The target is a bacterial SpoIIAA-like protein.

Target sequence: MLKHTLISPEGILILEPSAPLEAADFKAVAKDIDPYLADHDALSGVLVLAQAFPGWLNLEAAISHLQLIERYHQKIKKLAVVSDNGLLAELPTFAGHLLHPEVKHFSEDAYEDALSWLREAVTAGR

Starting binder sequence: QSLKELFKALMRKIERLDDEELREVMKKHMKKMRKILEEDDDDEEKFEKLIEQFKEFLKDNFGLFKSPETQMLFWLMQITLIIQFGDERDQ

Folding the sequences together gives this model.
């Protein structure tokens, strides 16, 4: 289960995983962001608020997650991971070679700092 | 940071896996990925082949990922490789 909220017109997508991810979760995200991307070049940012990675429910979910990355990875300027989880805090290490998005980790009590950082992309065109 | 250094770092993480079966299939997967990257194809064709290789790997081996943490680690490893190829234009 993945709760998603698109903050428009800023183009900030908040993702809150709470149970194993399903293909329908990624489909619902795509359905909401496609209209925004029809009118804008990119999302300014994505914020993932998670205590843990809940896993994929099944193979279809894992394939759908990959397809979401394939479709949108060039369409996101920044990614903030807001978590106290040790594995999620390592995300910037793996993302350090990415052209897009720029990735940064924040502790759970730094949620507002994460939003402020994402908002830097709203006017910068990065 | 070069793609070569990324492959080396990923192989080190794979060698640390406790599950011998998962370790062996991951090593074979990385060798296939390296072969795709070394072919005399353009970058878009290589990207498409990489995506297909990742899909086939998941189809064949999803049952070997026994924990969410292992799934996340391998997802990050594979997606990083795909994105390195995916775009160099839109900084």
């Amino acid at each position: 289960m993945l709760k998603h909220t698109l903050i428009s017109p800023e183009g900030i997508l908040i993702l809150e995983p709470s149970a194993p991810l399903e293909a329908a979760d990624f489909k619902a995200v795509a359905k909401d962001i496609d209209p925004y991307l029809a009118d804008h070049d990119a999302l300014s940012g994505v914020l993932v608020l998670a205590q843990a990675f809940p896993g994929w429910l099944n193979l279809e979910a894992a394939i759908s997650h990959l397809q979401l990355i394939e479709r949108y990875h060039q369409k996101i300027k920044k990614l903030a991971v807001v978590s106290d989880n040790g594995l999620l805090a390592e995300l910037p290490t793996f993302a350090g070679h990415l052209l897009h998005p720029e990735v940064k980790h924040f502790s759970e009590d730094a949620y507002e700092d994460a939003l402020s950082w994402l908002r830097e992309a709203v006017t910068a065109g990065r | 940071q070069s793609l070569k250094e990324l492959f080396k770092a990923l192989m080190r993480k794979i060698e640390r896996l406790d599950d011998e079966e998962l370790r062996e299939v991951m090593k074979k997967h990385m060798k296939k990925m390296r072969k795709i990257l070394e072919e005399d194809d353009d970058d878009e064709e290589k990207f498409e082949k990489l995506i297909e290789q990742f899909k086939e790997f998941l189809k064949d081996n999803f049952g070997l990922f026994k924990s969410p943490e292992t799934q996340m680690l391998f997802w990050l490893m594979q997606i990083t490789l795909i994105i390195q190829f995916g775009d160099e234009r839109d900084q």

Every structure and binding outcome here is computed rather than measured.

What happens if the binder changes leucine 58 to tyrosine, proline 68 to serine and glutamine 91 to leucine?

Prediction: The design comes out far behind the start, which remains the baseline. Leu58 originally rests against target Ala62 and Ile63, and Pro68 against the target's Phe53–Gly55 loop. The variant cannot be placed reliably, so contacts cannot identify the culprit.

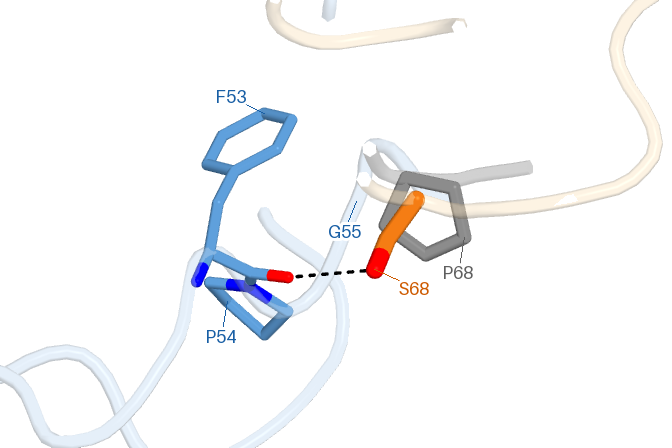
Proline 68 (gray) to serine (orange), with target Phe53, Pro54 and Gly55 in blue. The close-ups each come from a single predicted structure, whose polar contacts are dashed; the text follows the consensus of the predictions, so the two can differ.

What if leucine 58 to tyrosine comes with lysine 55 to leucine and aspartate 90 to threonine?

Prediction: This version is predicted to bind more weakly and is dropped. Tyr58 gives up target Ala62 and Ile63, while Leu55 loses target Leu66. The ring may be too bulky for leucine's place.

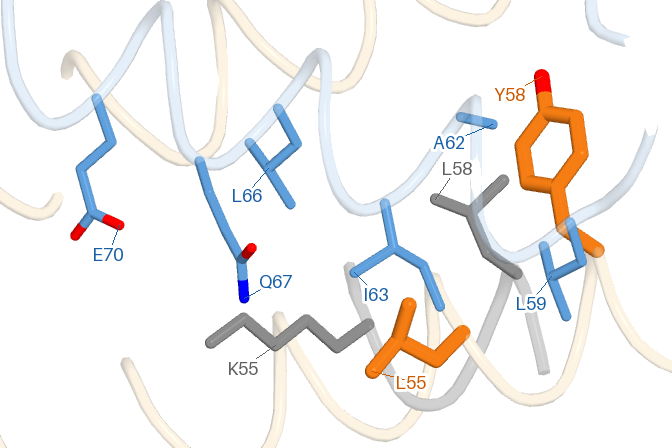
Lysine 55 to leucine and leucine 58 to tyrosine, near target Ala62, Ile63 and Leu66.

How does proline 68 to asparagine fare alone?

Prediction: It comes out ahead and becomes the baseline. Asn68 still lies against target Pro54 and Gly55, and adds hydrogen bonds to the backbone of target Phe53 and Pro54. Proline cannot donate such bonds, which probably explains the gain.

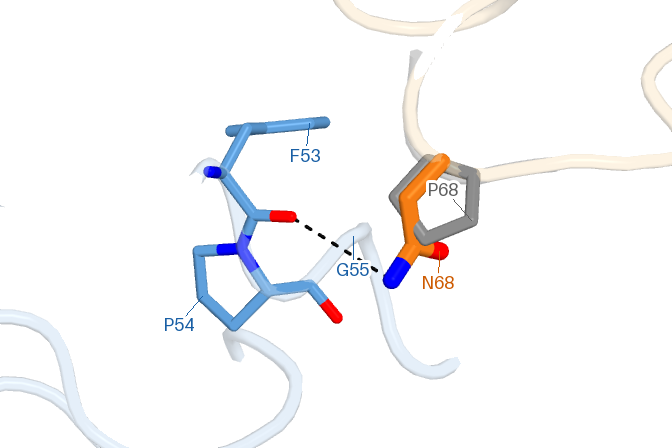
Proline 68 to asparagine, beside target Phe53, Pro54 and Gly55.

What about glutamate 5 to arginine, alanine 9 to methionine, lysine 55 to arginine and arginine 89 to valine?

Prediction: The design is predicted to bind more tightly, and all four carry forward. Met9 reaches target Phe94, which the shorter alanine does not. Arg55 keeps a salt bridge to target Glu70 but loses packing, and neither Arg5 nor Val89 makes lasting contact. Covering the aromatic ring may help, though no substitution is isolated.

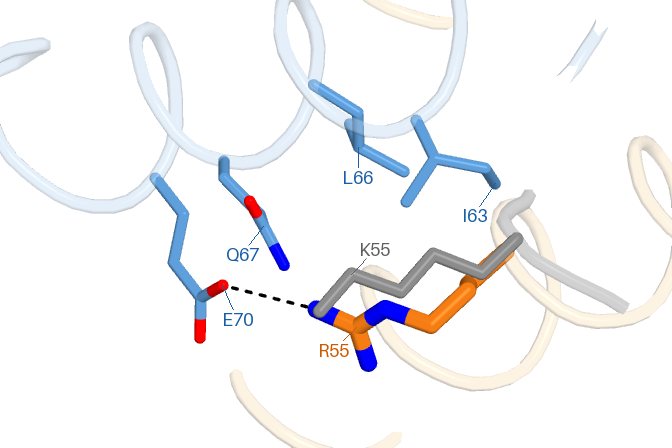
Lysine 55 to arginine, near target Ile63, Leu66 and Glu70.

What does tryptophan 75 to valine do?

Prediction: Valine comes out ahead and joins the baseline. It keeps target Trp56 and His65 and trades target Leu66 for Phe53, while binder Leu58 gains target Trp56. The smaller side chain may let its neighbors settle around that large target ring.

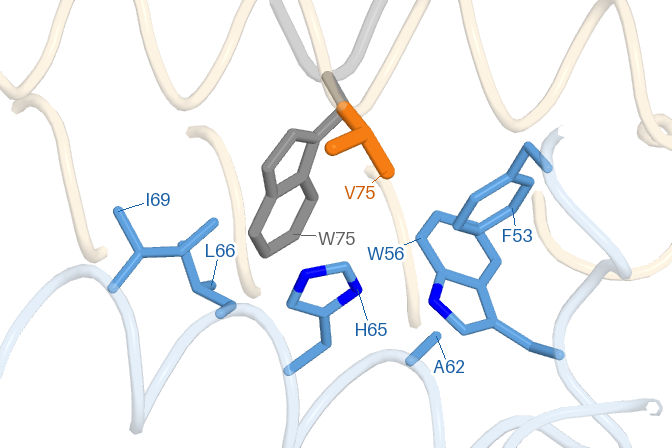
Tryptophan 75 to valine, among target Phe53, Trp56, His65 and Leu66.

And isoleucine 51 to valine?

Prediction: This step is predicted to bind worse, so isoleucine stays. Valine still touches target Glu70, but binder Phe47 loses that residue and binder Leu58 loses target Trp56. Removing one carbon may unsettle packing along the binder's third helix.

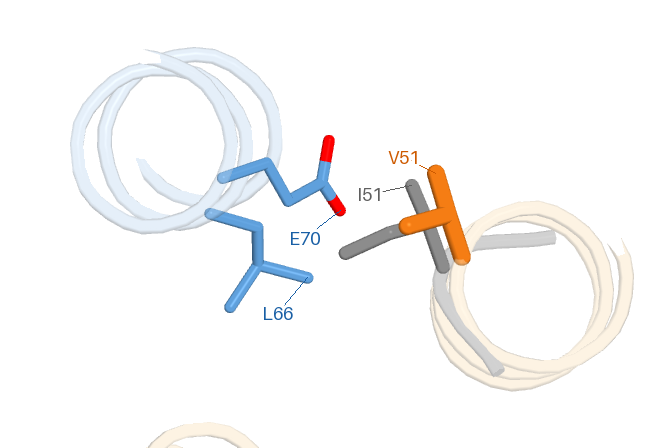
Isoleucine 51 to valine, beside target Leu66 and Glu70.

What follows from threonine 80 to serine?

Prediction: Expected binding is about the same, and the baseline stands. Both side chains touch target Phe94, suggesting that threonine's methyl group contributes little.

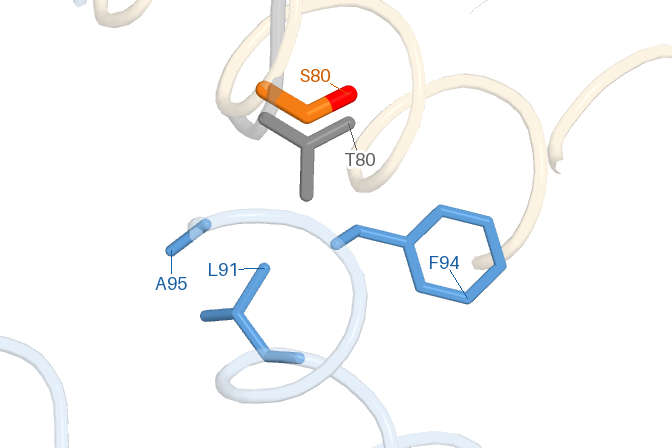
Threonine 80 to serine, near target Leu91, Phe94 and Ala95.

How do methionine 9 to leucine, asparagine 68 to proline, isoleucine 83 to phenylalanine and glutamine 84 to lysine combine?

Prediction: They come out about level and are not kept. Pro68 forfeits the hydrogen bonds to the target loop, while Phe83 adds target Ile69 and His73, and Lys84 adds target His97. Gains and losses may cancel.

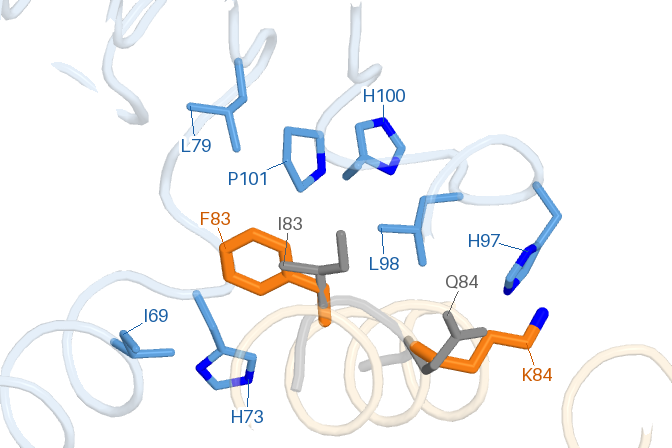
Isoleucine 83 to phenylalanine and glutamine 84 to lysine, near target Ile69, His73, His97 and Leu98.

What about phenylalanine 74 to methionine?

Prediction: The variant is predicted to bind far more weakly and is discarded. Both residues touch target Trp56, so the contacts do not explain the drop. A rigid ring may suit tryptophan better than a flexible chain does.

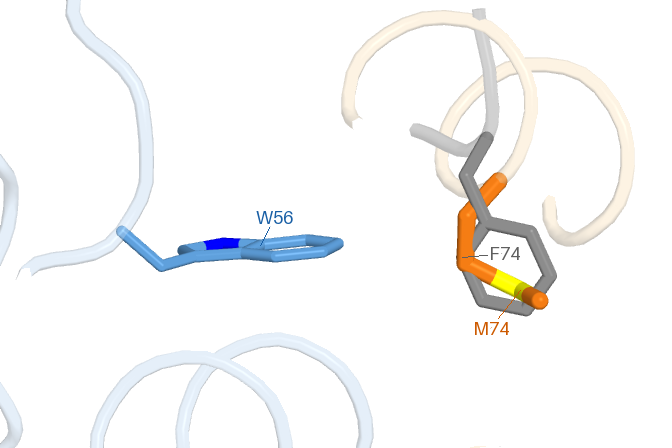
Phenylalanine 74 to methionine, beside target Trp56.

What comes of glutamine 78 to methionine, isoleucine 83 to leucine and aspartate 90 to asparagine?

Prediction: This design is predicted to bind better and becomes the baseline. Where glutamine touches only target Leu66, Met78 also reaches target Trp56 and Ile69, plausibly a better match for that hydrophobic patch. Leu83 trades target Ala95 for His73, and Asn90 hydrogen-bonds to target His100. Any of the three could contribute.

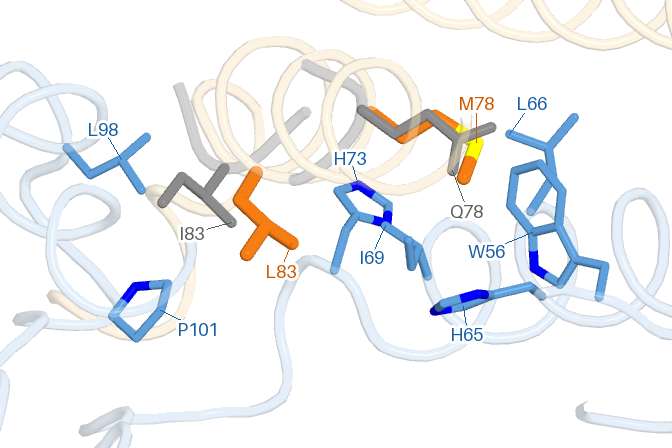
Isoleucine 83 to leucine and glutamine 78 to methionine, among target Trp56, Leu66, Ile69, His73 and Leu98.

How does leucine 83 to lysine compare?

Prediction: It falls far behind, and leucine stays. Lysine gains a hydrogen bond to the backbone of target His100 but loses target His73. Placing a charge against the target's nonpolar Leu98 and Pro101 probably costs more than the bond returns.

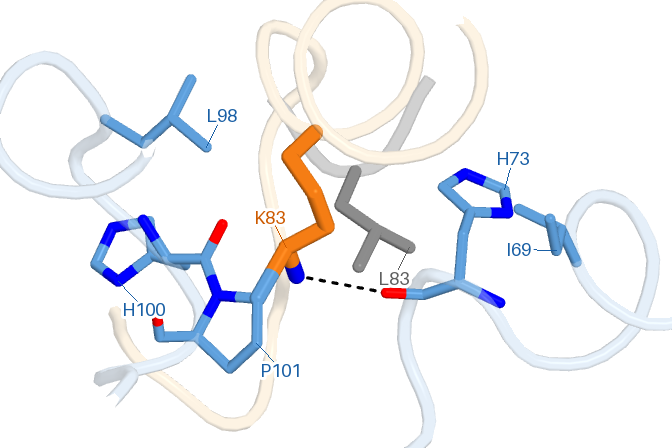
Leucine 83 to lysine, near target His73, Leu98, His100 and Pro101.

What if a step combines phenylalanine 47 to valine, leucine 83 to valine and phenylalanine 85 to tyrosine?

Prediction: Weaker binding is expected, so the baseline holds. Val47 loses target Glu70, Val83 keeps only target Pro101, and Tyr85 lacks the earlier backbone hydrogen bond to target Gln74. The valines may be too short.

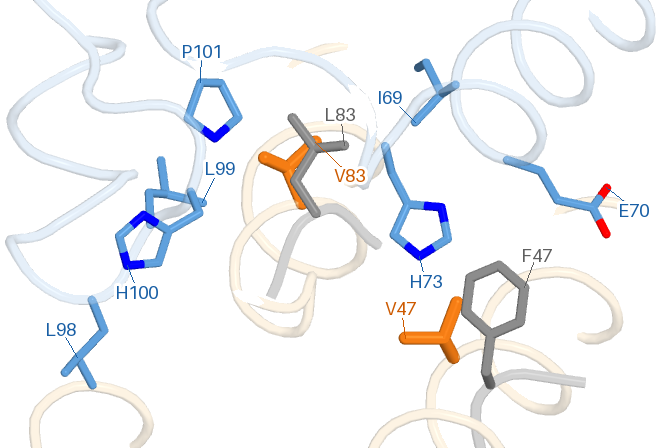
Leucine 83 to valine and phenylalanine 47 to valine, near target Glu70, His73, Leu98 and Pro101.

What about leucine 10 to phenylalanine, phenylalanine 47 to glutamate, glutamine 71 to asparagine and glutamine 84 to methionine?

Prediction: The set comes out far behind and is dropped. The binder shifts, Phe10 loses target Phe94, and Asn71 loses the hydrogen bond to target Trp56. Glu47 sits near target Glu70, where like charges probably repel. Met84 reaches target His100 and Pro101, apparently without compensating.

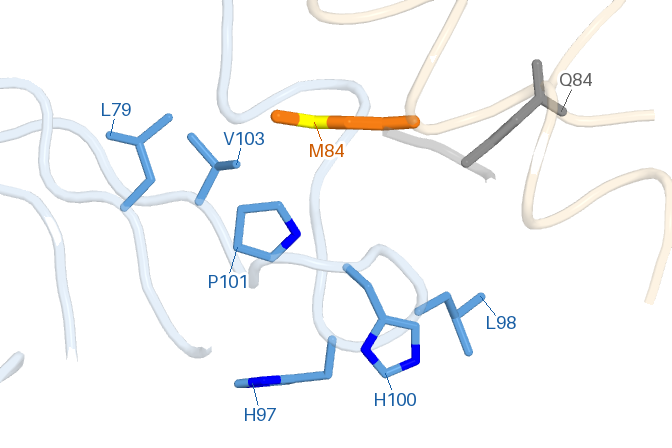
Glutamine 84 to methionine, near target His97, Leu98, His100 and Pro101.

What does glycine 86 to methionine do?

Prediction: Modelled binding hardly changes, and glycine stays. Methionine settles against target His73, but binder Thr80 and Phe85 lose backbone hydrogen bonds to the target, perhaps offsetting the gain.

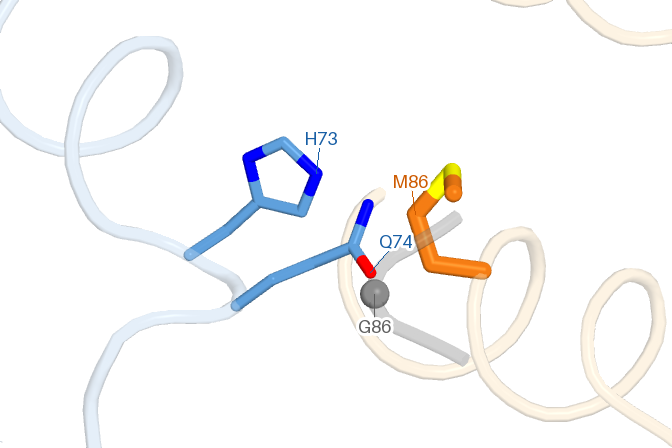
Glycine 86 to methionine, near target His73 and Gln74, with the old binder overlaid on the new pose.

How do methionine 9 to tyrosine, lysine 13 to phenylalanine and leucine 58 to phenylalanine fare?

Prediction: The design is predicted to bind far worse and is set aside. No reliable complex emerges, leaving the cause uncertain. Phe13 cannot form lysine's salt bridge to target Glu90, and a ring at position 58 may crowd target Trp56, Ala62 and Ile63.

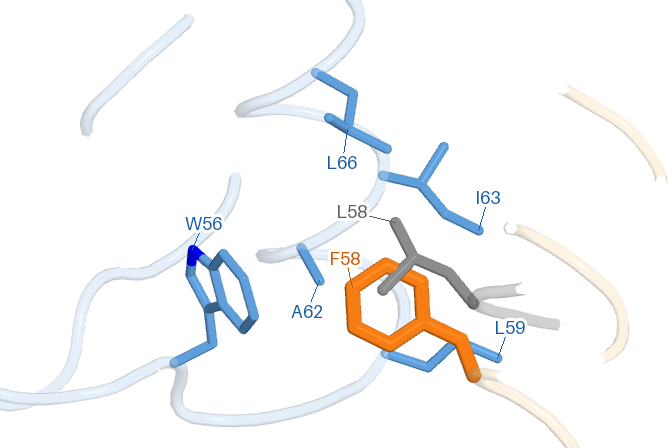
Leucine 58 to phenylalanine, near target Trp56, Ala62 and Ile63.

And lysine 59 to phenylalanine?

Prediction: The two come out about even, so lysine remains. The ring rests on target Leu59 and Ile63, which lysine only grazes, suggesting that extra packing here offers little.

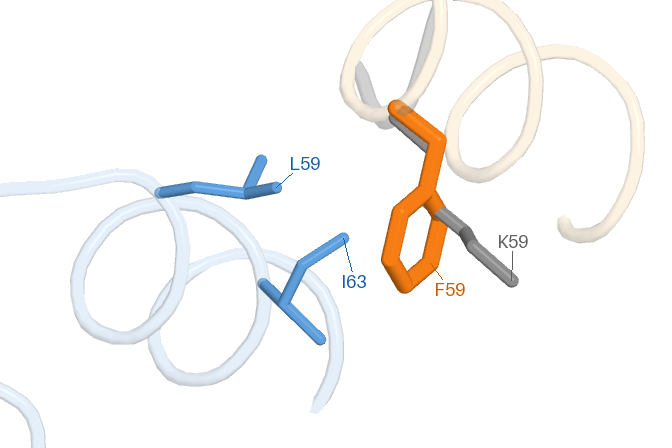
Lysine 59 to phenylalanine, beside target Leu59 and Ile63.

What results from leucine 3 to isoleucine, phenylalanine 47 to tyrosine, glutamate 69 to glutamine and methionine 78 to glutamine?

Prediction: Much weaker binding is predicted, and none is kept. Gln78 hydrogen-bonds to the backbone of target Leu66 but gives up target Trp56 and Ile69. Tyr47 loses target His73 and only brushes target Glu70. Lost packing is a plausible cause, though the substitutions cannot be separated.

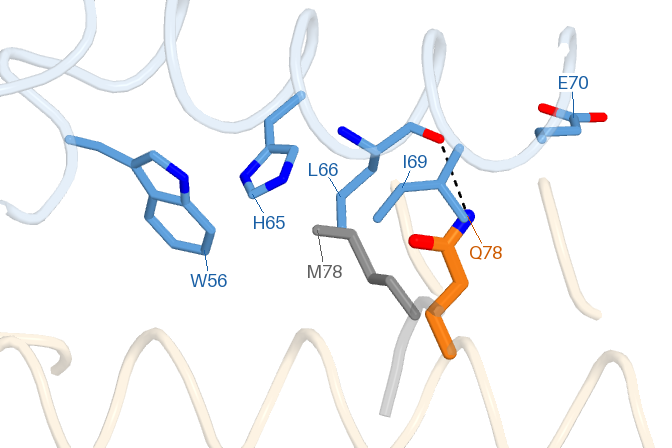
Methionine 78 to glutamine, among target Trp56, Leu66 and Ile69.

What happens with leucine 76 to phenylalanine?

Prediction: It comes out level with the baseline, which is retained. The ring keeps target Leu91 and Phe94 and adds target Leu87 and Glu90, so this site seems to accept either hydrophobic residue.

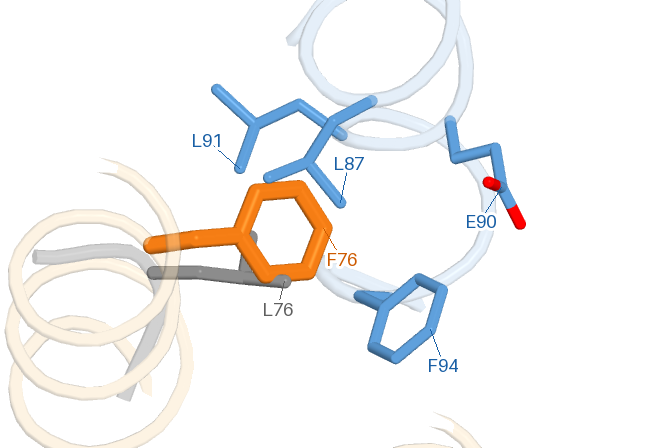
Leucine 76 to phenylalanine, near target Leu87, Glu90, Leu91 and Phe94.

The best design overall is predicted to bind far more tightly than the start. It carries Arg5, Met9, Arg55, Asn68, Val75, Met78, Leu83, Val89 and Asn90.

Final binder sequence: QSLKRLFKMLMRKIERLDDEELREVMKKHMKKMRKILEEDDDDEEKFEKLIEQFREFLKDNFGLFKSNETQMLFVLMMITLILQFGDEVNQ

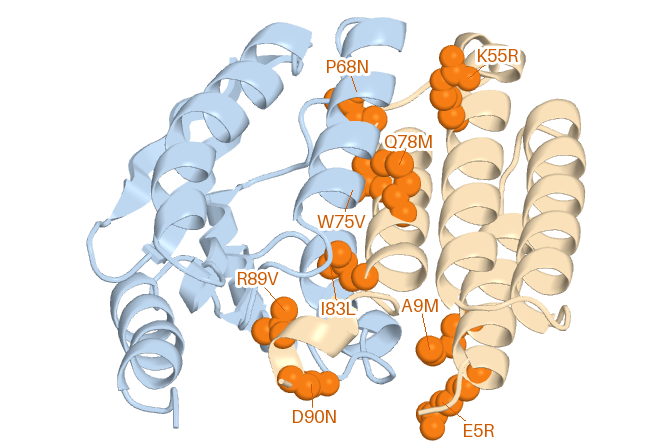
The final complex, with the target pale blue, the binder pale orange and side chains that differ from the start as orange spheres.

Against this target, the predictions favor a hydrophobic face built from the binder's third and fourth helices. Binder Leu58, Phe62, an aromatic Phe74, a compact Val75 and a nonpolar Met78 gather around target Trp56. Binder Met9, Leu10 and Leu76 cover target Phe94, Phe47 and Ile51 lie against target Glu70, and a sizable nonpolar residue at 83 meets target Leu98 and Pro101. Polar side chains fit where they have partners: binder Asn68 and Gln71 with the backbone of the target's Phe53–Trp56 loop, and binder Lys13 with target Glu90.

The predictions argue most directly against lysine at binder position 83, methionine at 74 and valine at 51. Rings at 58, replacements for Phe47 and a shorter side chain at 71 also look unfavorable, though they appear only alongside other substitutions.